Target: isoprenyl transferase from Bacillota.

Target sequence: MAVNKTDGAECTGGTAPRHIAFIMDGNGRWAKKRGMPREYGHVQGAKVFRRIVEYCGDIGIEIVTVYALSTENYAKRPKSEINAILNLFEEYLGDAERDAPSRDLRVCFIGDRSIFSPDIAERMSALERMTQNRGKRLNVAINYGGRAELVAAVNKLIAAGKKSVTEADLETALYTAGCPDPDIIVRTGAEMRMSNFLLWQSAYSELYFIDTLWPDFSEREVDKIIADYKGRKRRYGAAE

Starting minibinder sequence: MIRRISRRRKQRALRLLRRAVVAGAASFLEAFDDMDEMLEALQTAEGPEEVKELFEERARRRRAS

Structure prediction before any mutation:
Amino acid sequence: MAVNKTDGAECTGGTAPRHIAFIMDGNGRWAKKRGMPREYGHVQGAKVFRRIVEYCGDIGIEIVTVYALSTENYAKRPKSEINAILNLFEEYLGDAERDAPSRDLRVCFIGDRSIFSPDIAERMSALERMTQNRGKRLNVAINYGGRAELVAAVNKLIAAGKKSVTEADLETALYTAGCPDPDIIVRTGAEMRMSNFLLWQSAYSELYFIDTLWPDFSEREVDKIIADYKGRKRRYGAAE
Amino acid sequence: MIRRISRRRKQRALRLLRRAVVAGAASFLEAFDDMDEMLEALQTAEGPEEVKELFEERARRRRAS
């Protein structure tokens, strides 16, 4: 559901983030605590994902990126768990297709699409085309690996005739070309690992590693992180 | 405290990695099992050429084993 947000004036304070990225970890542990299979946690995590994306848009965040499935997890997790995640992704794709005519949200998929049937891959591409001019943006990293992205980007530039590359060149060849880098990266679930997420794009991001498991993650925690981020930017601007 | 220190080290490593990729290190990124292992290995490197040399040596050792 799209929520119209009308502000009469901009809030004072530190610089607001434009782009927040989430590593949505902890679904399996959340389910295990409840005596449930890991798939149950992924179902709850998908609900939280939708709620948090909507909330971020409602409070003025321009870009959200989420790590839905890494290449490492695709390779290493049991097939039943992977199939559950992919089924939830297809459910989301269907919801996004239904909502796209009335929702101001550009949807982009980053990652290696070779794991999908040609039909699903075409639906992903069609949604991207349909939404490409929308004001807010969601990037869904599905079967994504940051190292592979960088290698592919360099190879693409070499194939196009480049003898050497600049940072600007590389940025044109990434999945995220034309998208500002994340101001904030949040990882839930208590791990202090990047897990191959946005290897290039994260170099200047403020990193938040929090203990909350993704299914317990809330709007209040988004607010706390943004407030802390603004405080960090004010301190840097006031240094000296 | 430990979380703040590890975060700053990761940020430094990520910035250094950008410079190393521009310097030609991209083809060796897969010499590491994962990104976090790679970032830890970068903690003592001082510049992009040192990173490239580190990555090249790691790749050679993996091929030899």
């Amino acid at each position: 559901m799209a929520v119209n947000k009308t502000d009469g004036a901009e809030c004072t304070g530190g610089t607001a983030p434009r782009h927040i990225a989430f590593i949505m970890d902890g679904n399996g542990r959340w389910a295990k605590k409840r005596g449930m299979p890991r798939e149950y946690g992924h179902v709850q995590g998908a609900k939280v994902f939708r709620r948090i994306v909507e909330y971020c848009g409602d409070i003025g965040i321009e870009i959200v990126t989420v790590y839905a499935l890494s290449t490492e997890n695709y390779a290493k997790r049991p097939k039943s768990e992977i199939n559950a995640i992919l089924n939830l992704f297809e459910e989301y794709l269907g919801d996004a297709e239904r909502d796209a005519p009335s929702r101001d949200l550009r949807v982009c998929f980053i990652g290696d699409r070779s794991i999908f049937s040609p039909d699903i891959a075409e639906r992903m591409s069609a949604l991207e085309r349909m939404t490409q001019n929308r004001g807010k943006r969601l990037n869904v990293a599905i079967n994504y690996g940051g190292r592979a992205e960088l290698v592919a980007a360099v190879n693409k530039l070499i194939a196009a005739g480049k003898k050497s590359v600049t940072e600007a060149d590389l940025e044109t060849a990434l999945y995220t070309a034309g998208c500002p880098d994340p101001d904030i990266i949040v990882r839930t679930g208590a791990e202090m690992r990047m897990s191959n997420f946005l290897l290039w794009q994260s170099a200047y991001s403020e990193l938040y590693f929090i203990d909350t498991l993704w299914p317990d993650f809330s709007e209040r925690e988004v607010d706390k992180i943004i407030a802390d981020y603004k405080g960090r930017k004010r301190r840097y601007g006031a240094a000296e | 405290m430990i979380r703040r220190i590890s975060r700053r080290r990761k940020q430094r490593a990520l910035r250094l990695l950008r410079r190393a990729v521009v310097a030609g290190a991209a083809s060796f990124l897969e010499a590491f099992d994962d990104m976090d292992e790679m970032l830890e290995a970068l903690q003592t490197a001082e510049g992009p050429e040192e990173v490239k040399e580190l990555f090249e040596e790691r790749a050679r050792r993996r091929r030899a084993s």

All structures and changes in binding reported here were computed rather than measured.

## Variant 1

The starting binder received R18F, V22L, L29Y and M35W. Its Arg18 had formed salt bridges with target Glu167, Glu171 and Asp181. Val22 had touched target Glu167, Leu29 had rested on target Arg147, Leu150 and Val151, and Met35 on target Met194, Asn196 and Leu199.

Computed binding went down sharply, and the starting design remained the running best. No reliable bound arrangement emerged. Removing the salt bridges was a plausible cause, but the edits were not separated.

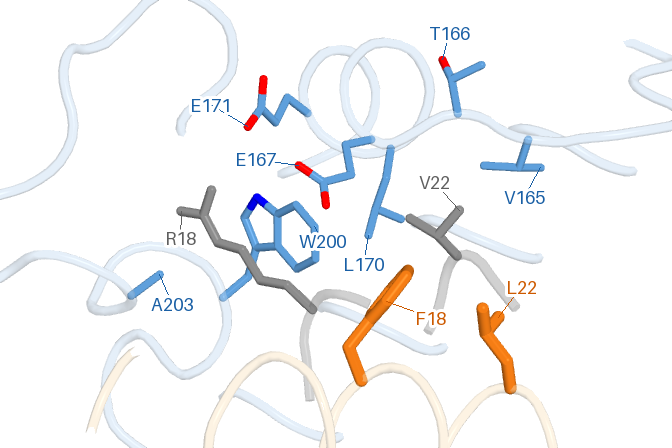
R18F and V22L, with old side chains in gray, new ones in orange, and target residues including Glu167, Glu171 and Trp200 in blue. Each close-up shows one of several predicted models, with close polar atoms joined by dashes; the text counts only contacts that most of the models share.

## Variant 2

K10L replaced a lysine in the binder's first helix that had touched target Met192 and Phe209 and hydrogen-bonded to the Met192 backbone.

The edit was computed to be favorable, and this variant became the running best. Leu10 lay against target Met194, Leu207 and Phe209, and binder Leu14 shifted its contacts toward Met194. Covering this hydrophobic patch with an uncharged, nonpolar side chain probably outweighed the lost hydrogen bond.

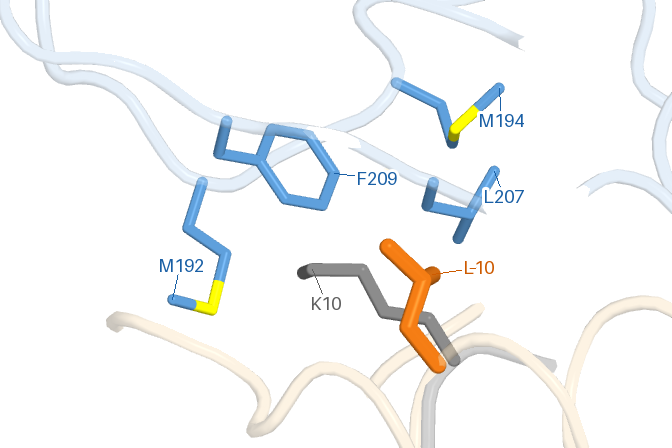
K10L beside target Met192, Met194, Leu207 and Phe209.

## Variant 3

L29K changed a leucine in the binder's second helix that had contacted target Arg147 and Leu150.

The variant was predicted to bind far worse and was dropped. Lys29 touched only target Val151, and binder Ala26 lost contact with target Val154. A positive charge was probably ill suited to a largely nonpolar surface beside an arginine.

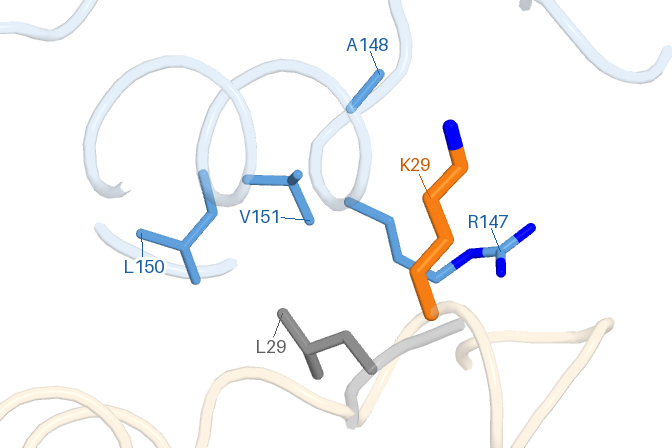
L29K with target Arg147, Leu150 and Val151.

## Variant 4

R7K and L10D altered the first helix. Binder Arg7 had lain against target Leu207 and hydrogen-bonded to its backbone, near the like-charged Arg232. Leu10 had covered target Met194, Leu207 and Phe209.

Computed binding went down, and neither edit was kept. Neither new residue held a stable target contact, although the binder's N-terminus gained some. Aspartate probably matched the hydrophobic patch poorly, but the loss of Arg7 may also have contributed.

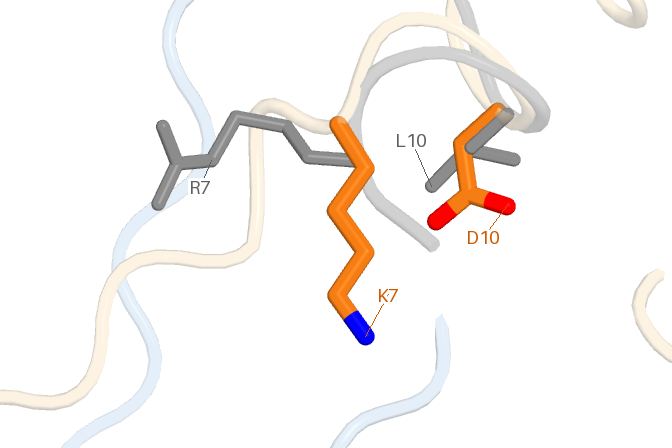
R7K and L10D, with the old binder laid onto the new pose and no target residue near enough to draw.

## Variant 5

L10H and L14Q replaced leucines a helical turn apart. Both had touched target Met194, with binder Leu10 also reaching Leu207 and Phe209, and binder Leu14 reaching Leu199.

The pair was computed to be strongly unfavorable and was discarded. His10 hydrogen-bonded to the backbone of target Ser202 and still touched Leu207, while Gln14 hydrogen-bonded to target Ser202 and the Leu199 backbone. Both had left Met194, suggesting that the new polar bonds did not repay the lost hydrophobic packing.

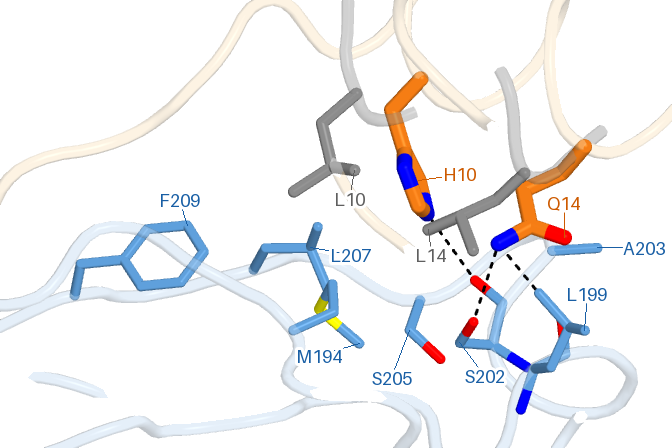
L10H and L14Q among target Met194, Leu199, Ser202 and Leu207.

## Variant 6

I5L, Q11E, L14A and A20R all fell in the first helix. Binder Gln11 had hydrogen-bonded to the backbone of target Ser205 and touched Leu207, and Leu14 had covered target Met194 and Leu199. Ile5 had only grazed target Met192, and Ala20 had made no lasting contact.

The variant was predicted to bind far worse and was rejected. It could not be placed on the target with confidence. Shrinking Leu14 and giving position 11 a negative charge were plausible causes, though neither was isolated.

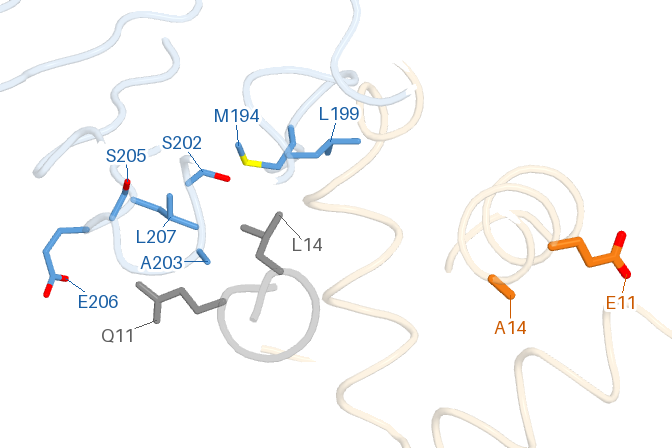
L14A and Q11E laid onto the earlier design's pose, near target Met194, Leu199, Ser205 and Leu207.

## Variant 7

M35F changed a methionine in the binder's third helix that had rested against target Arg147, Asn196 and Leu199.

Computed binding went down, leaving the running best unchanged. Phe35 touched target Arg147, Ser195 and Asn196, while binder Val22 lost contact with target Trp200. The bulky ring may have fitted this site less easily, although the contacts gave no clear explanation.

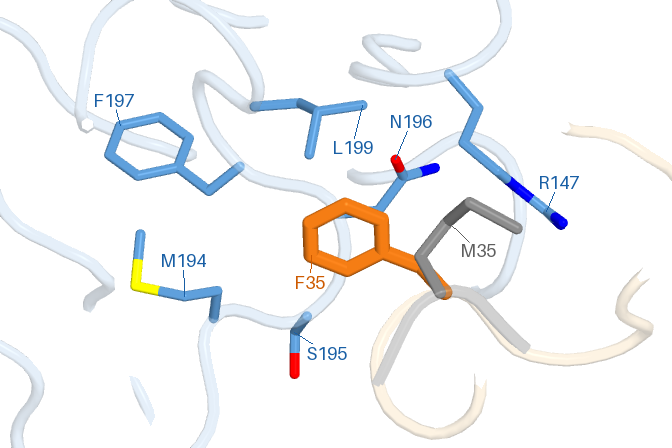
M35F near target Arg147, Ser195, Asn196 and Leu199.

## Variant 8

L14K was paired with A26F. Binder Leu14 had contacted target Met194 and Leu199, and Ala26, in the second helix, had touched target Val154.

The combination was computed to be highly unfavorable and was not retained. Phe26 still touched Val154, whereas Lys14 exchanged both hydrophobic partners for target Ser202 and Ala203. The charge at position 14 was the likelier cause, though an effect of the larger Phe26 could not be excluded.

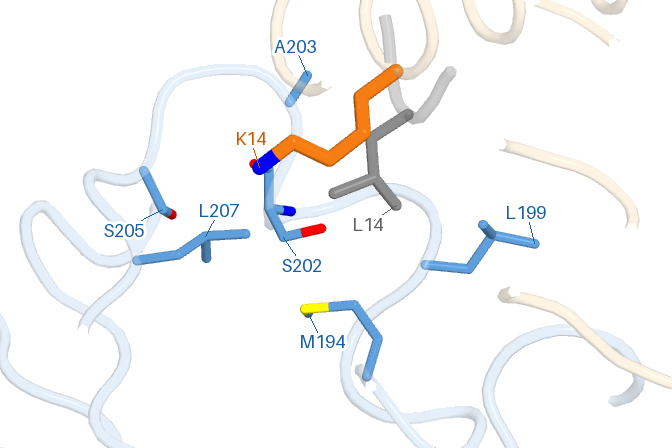
L14K with target Met194, Leu199, Ser202 and Ala203.

## Variant 9

I5L was combined with M35P. Binder Ile5 had brushed target Met192, and Met35 had contacted target Arg147, Asn196 and Leu199.

The variant was predicted to bind better, and both edits joined K10L in the running best. Leu5 remained peripheral, while Pro35 kept the Arg147 and Asn196 contacts but not Leu199. The contacts did not explain the gain. Proline may have steadied the start of the third helix, but its effect was not separated from that of I5L.

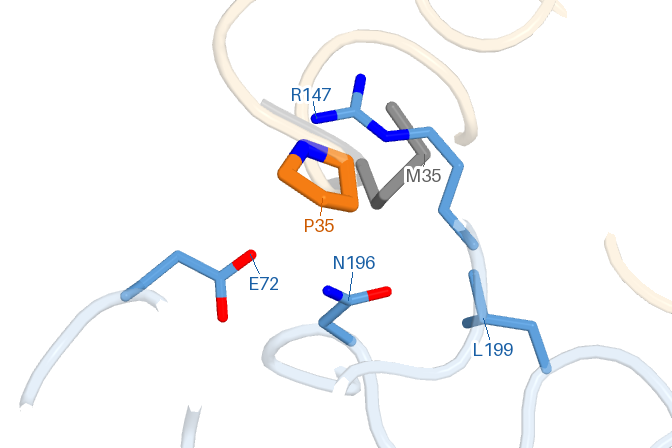
M35P beside target Glu72, Arg147, Asn196 and Leu199.

## Variant 10

This variant carried R7V, L14I, E30Y and L39E. In the running best, Arg7 had formed a salt bridge with target Glu206 and touched Leu207, while Leu14 had contacted target Met194, Leu199 and Ser202. Glu30 had skimmed target Arg147 and Val151, and Leu39 had lain against target Met194.

Computed binding went down steeply, and the edits were set aside. No dependable complex was modelled. Losing the salt bridge, adding a charge beside Met194 or changing the branching at position 14 could each have contributed.

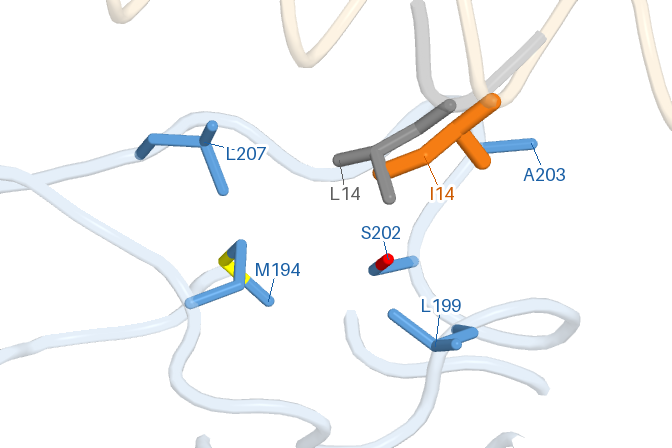
L14I near target Met194, Leu199 and Ser202.

## Variant 11

D36H replaced an aspartate in the binder's third helix that had formed a salt bridge with target Arg193 and hydrogen bonds to the backbone of Met194 and Ser195.

The edit was computed to be strongly unfavorable and was dropped. His36 made only marginal contact with Arg193, and binder Arg18, Ala26 and Leu29 also lost packing. The compact carboxylate had probably anchored this helix through both charge pairing and hydrogen bonding, which a mostly neutral ring could not reproduce.

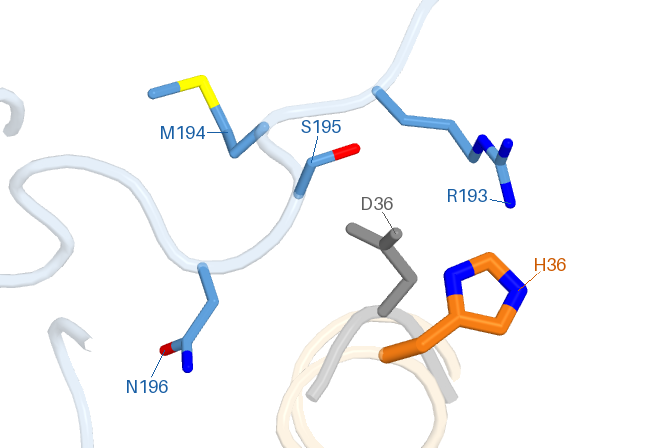
D36H with target Arg193, Met194, Ser195 and Asn196.

## Variant 12

L14N, R15I, L17F and P35H were made together. Binder Leu14 had touched target Met194, Leu199 and Ser202, and Arg15 had lain against target Ala203 and Tyr204, hydrogen-bonding to the Ala203 backbone. Leu17 had contacted target Leu150 and Leu199, and Pro35 target Arg147 and Asn196.

The variant was predicted to bind much worse, so the running best stood. Its placement was too uncertain to assign contacts. A polar residue at position 14 was again a possible cause, but so were the other edits.

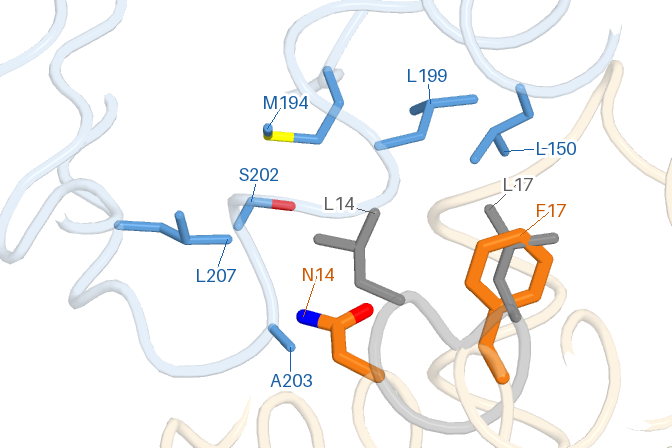
L14N and L17F near target Leu150, Met194 and Leu199.

## Variant 13

The edits were S6T, V22I, L29M and V51A. Binder Ser6 had grazed target Met192, and Val22 had touched target Glu167. Leu29 had contacted target Arg147, Leu150 and Val151, while Val51, in the fourth helix, had no persistent target partner.

Computed binding went up, and the variant became the running best. Thr6 settled against target Met192, and Ile22 reached target Val165, Thr166, Glu167 and Trp200. Met29 kept a backbone hydrogen bond to Arg147 and contact with Arg147 and Leu150, while Ala51 stayed out of the interface. The extra carbon at positions 6 and 22 may have improved packing, although no edit was tested alone.

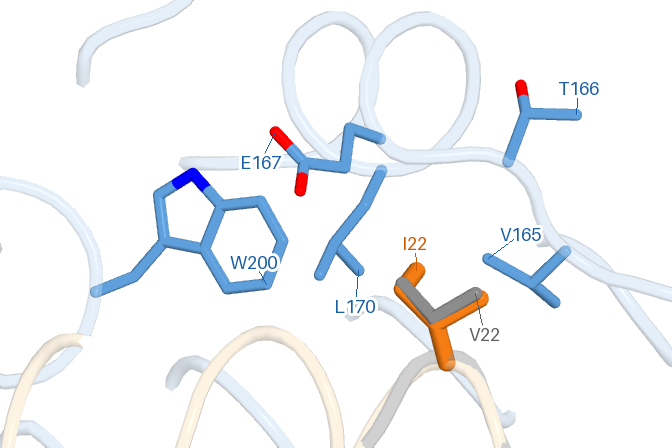
V22I among target Val165, Thr166, Glu167 and Trp200.

## Variant 14

R15Y and L17I altered the first helix. Binder Arg15 had hydrogen-bonded to the backbone of target Ala203 and touched Ala203 and Tyr204, while Leu17 had rested on target Leu199.

Computed binding went far down, and neither edit was carried forward. Ile17 still touched Leu199, but Tyr15 retained only Tyr204. Losing the Ala203 interactions was the likelier cause, and a new salt bridge between binder Arg19 and target Glu167 apparently did not compensate.

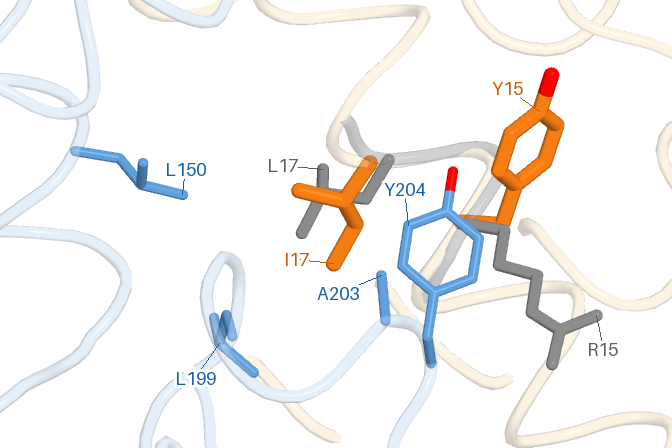
R15Y and L17I with target Leu150, Leu199, Ala203 and Tyr204.

## Variant 15

R18F was made alone. Binder Arg18 had paired with target Glu167, Glu171 and Asp181, hydrogen-bonded to the Trp200 backbone, and lain against Trp200, Ala203 and Tyr204.

The variant was predicted to bind far worse and was discarded. No trustworthy bound position was found, probably because phenylalanine offered neither charge nor side-chain hydrogen bonds to the acidic cluster. This edit could therefore have sufficed to explain variant 1.

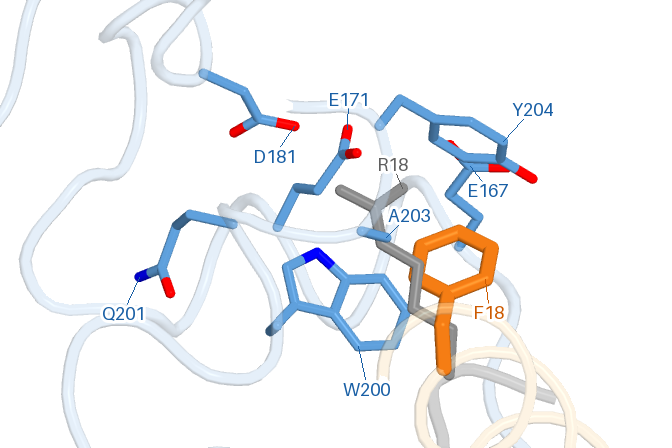
R18F near target Glu167, Glu171, Asp181 and Trp200.

## Overall best design

Variant 13 was the overall best, carrying I5L, S6T, K10L, V22I, L29M, M35P and V51A. It was predicted to bind far better than the starting design, with a confidently modelled interface.

Final sequence: MIRRLTRRRLQRALRLLRRAVIAGAASFMEAFDDPDEMLEALQTAEGPEEAKELFEERARRRRAS

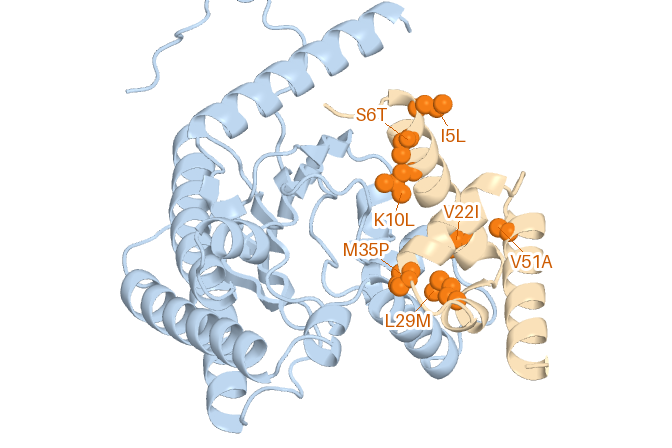
The final complex, with the target pale blue, the binder pale orange and side chains that differ from the start as orange spheres.

## What the predictions favored

The predictions favored two charged anchors on the binder: Arg18 facing target Glu167, Glu171 and Asp181, and Asp36 facing target Arg193 and the adjoining backbone. They also favored nonpolar side chains at position 10, where leucine covered target Met194, Leu207 and Phe209, and at position 29, where leucine or methionine met target Arg147 and Leu150. Single edits supported the importance of all four positions.

Combined edits pointed, less firmly, to binder Leu14 against target Met194 and Leu199, Arg15 at the target Ala203 backbone, Ile22 beside target Trp200, and Pro35 opening the third helix. The predictions disfavored removing either anchor, placing lysine at position 29 or a bulky ring at position 35, and putting polar or charged residues at positions 10 and 14, even when these formed new hydrogen bonds.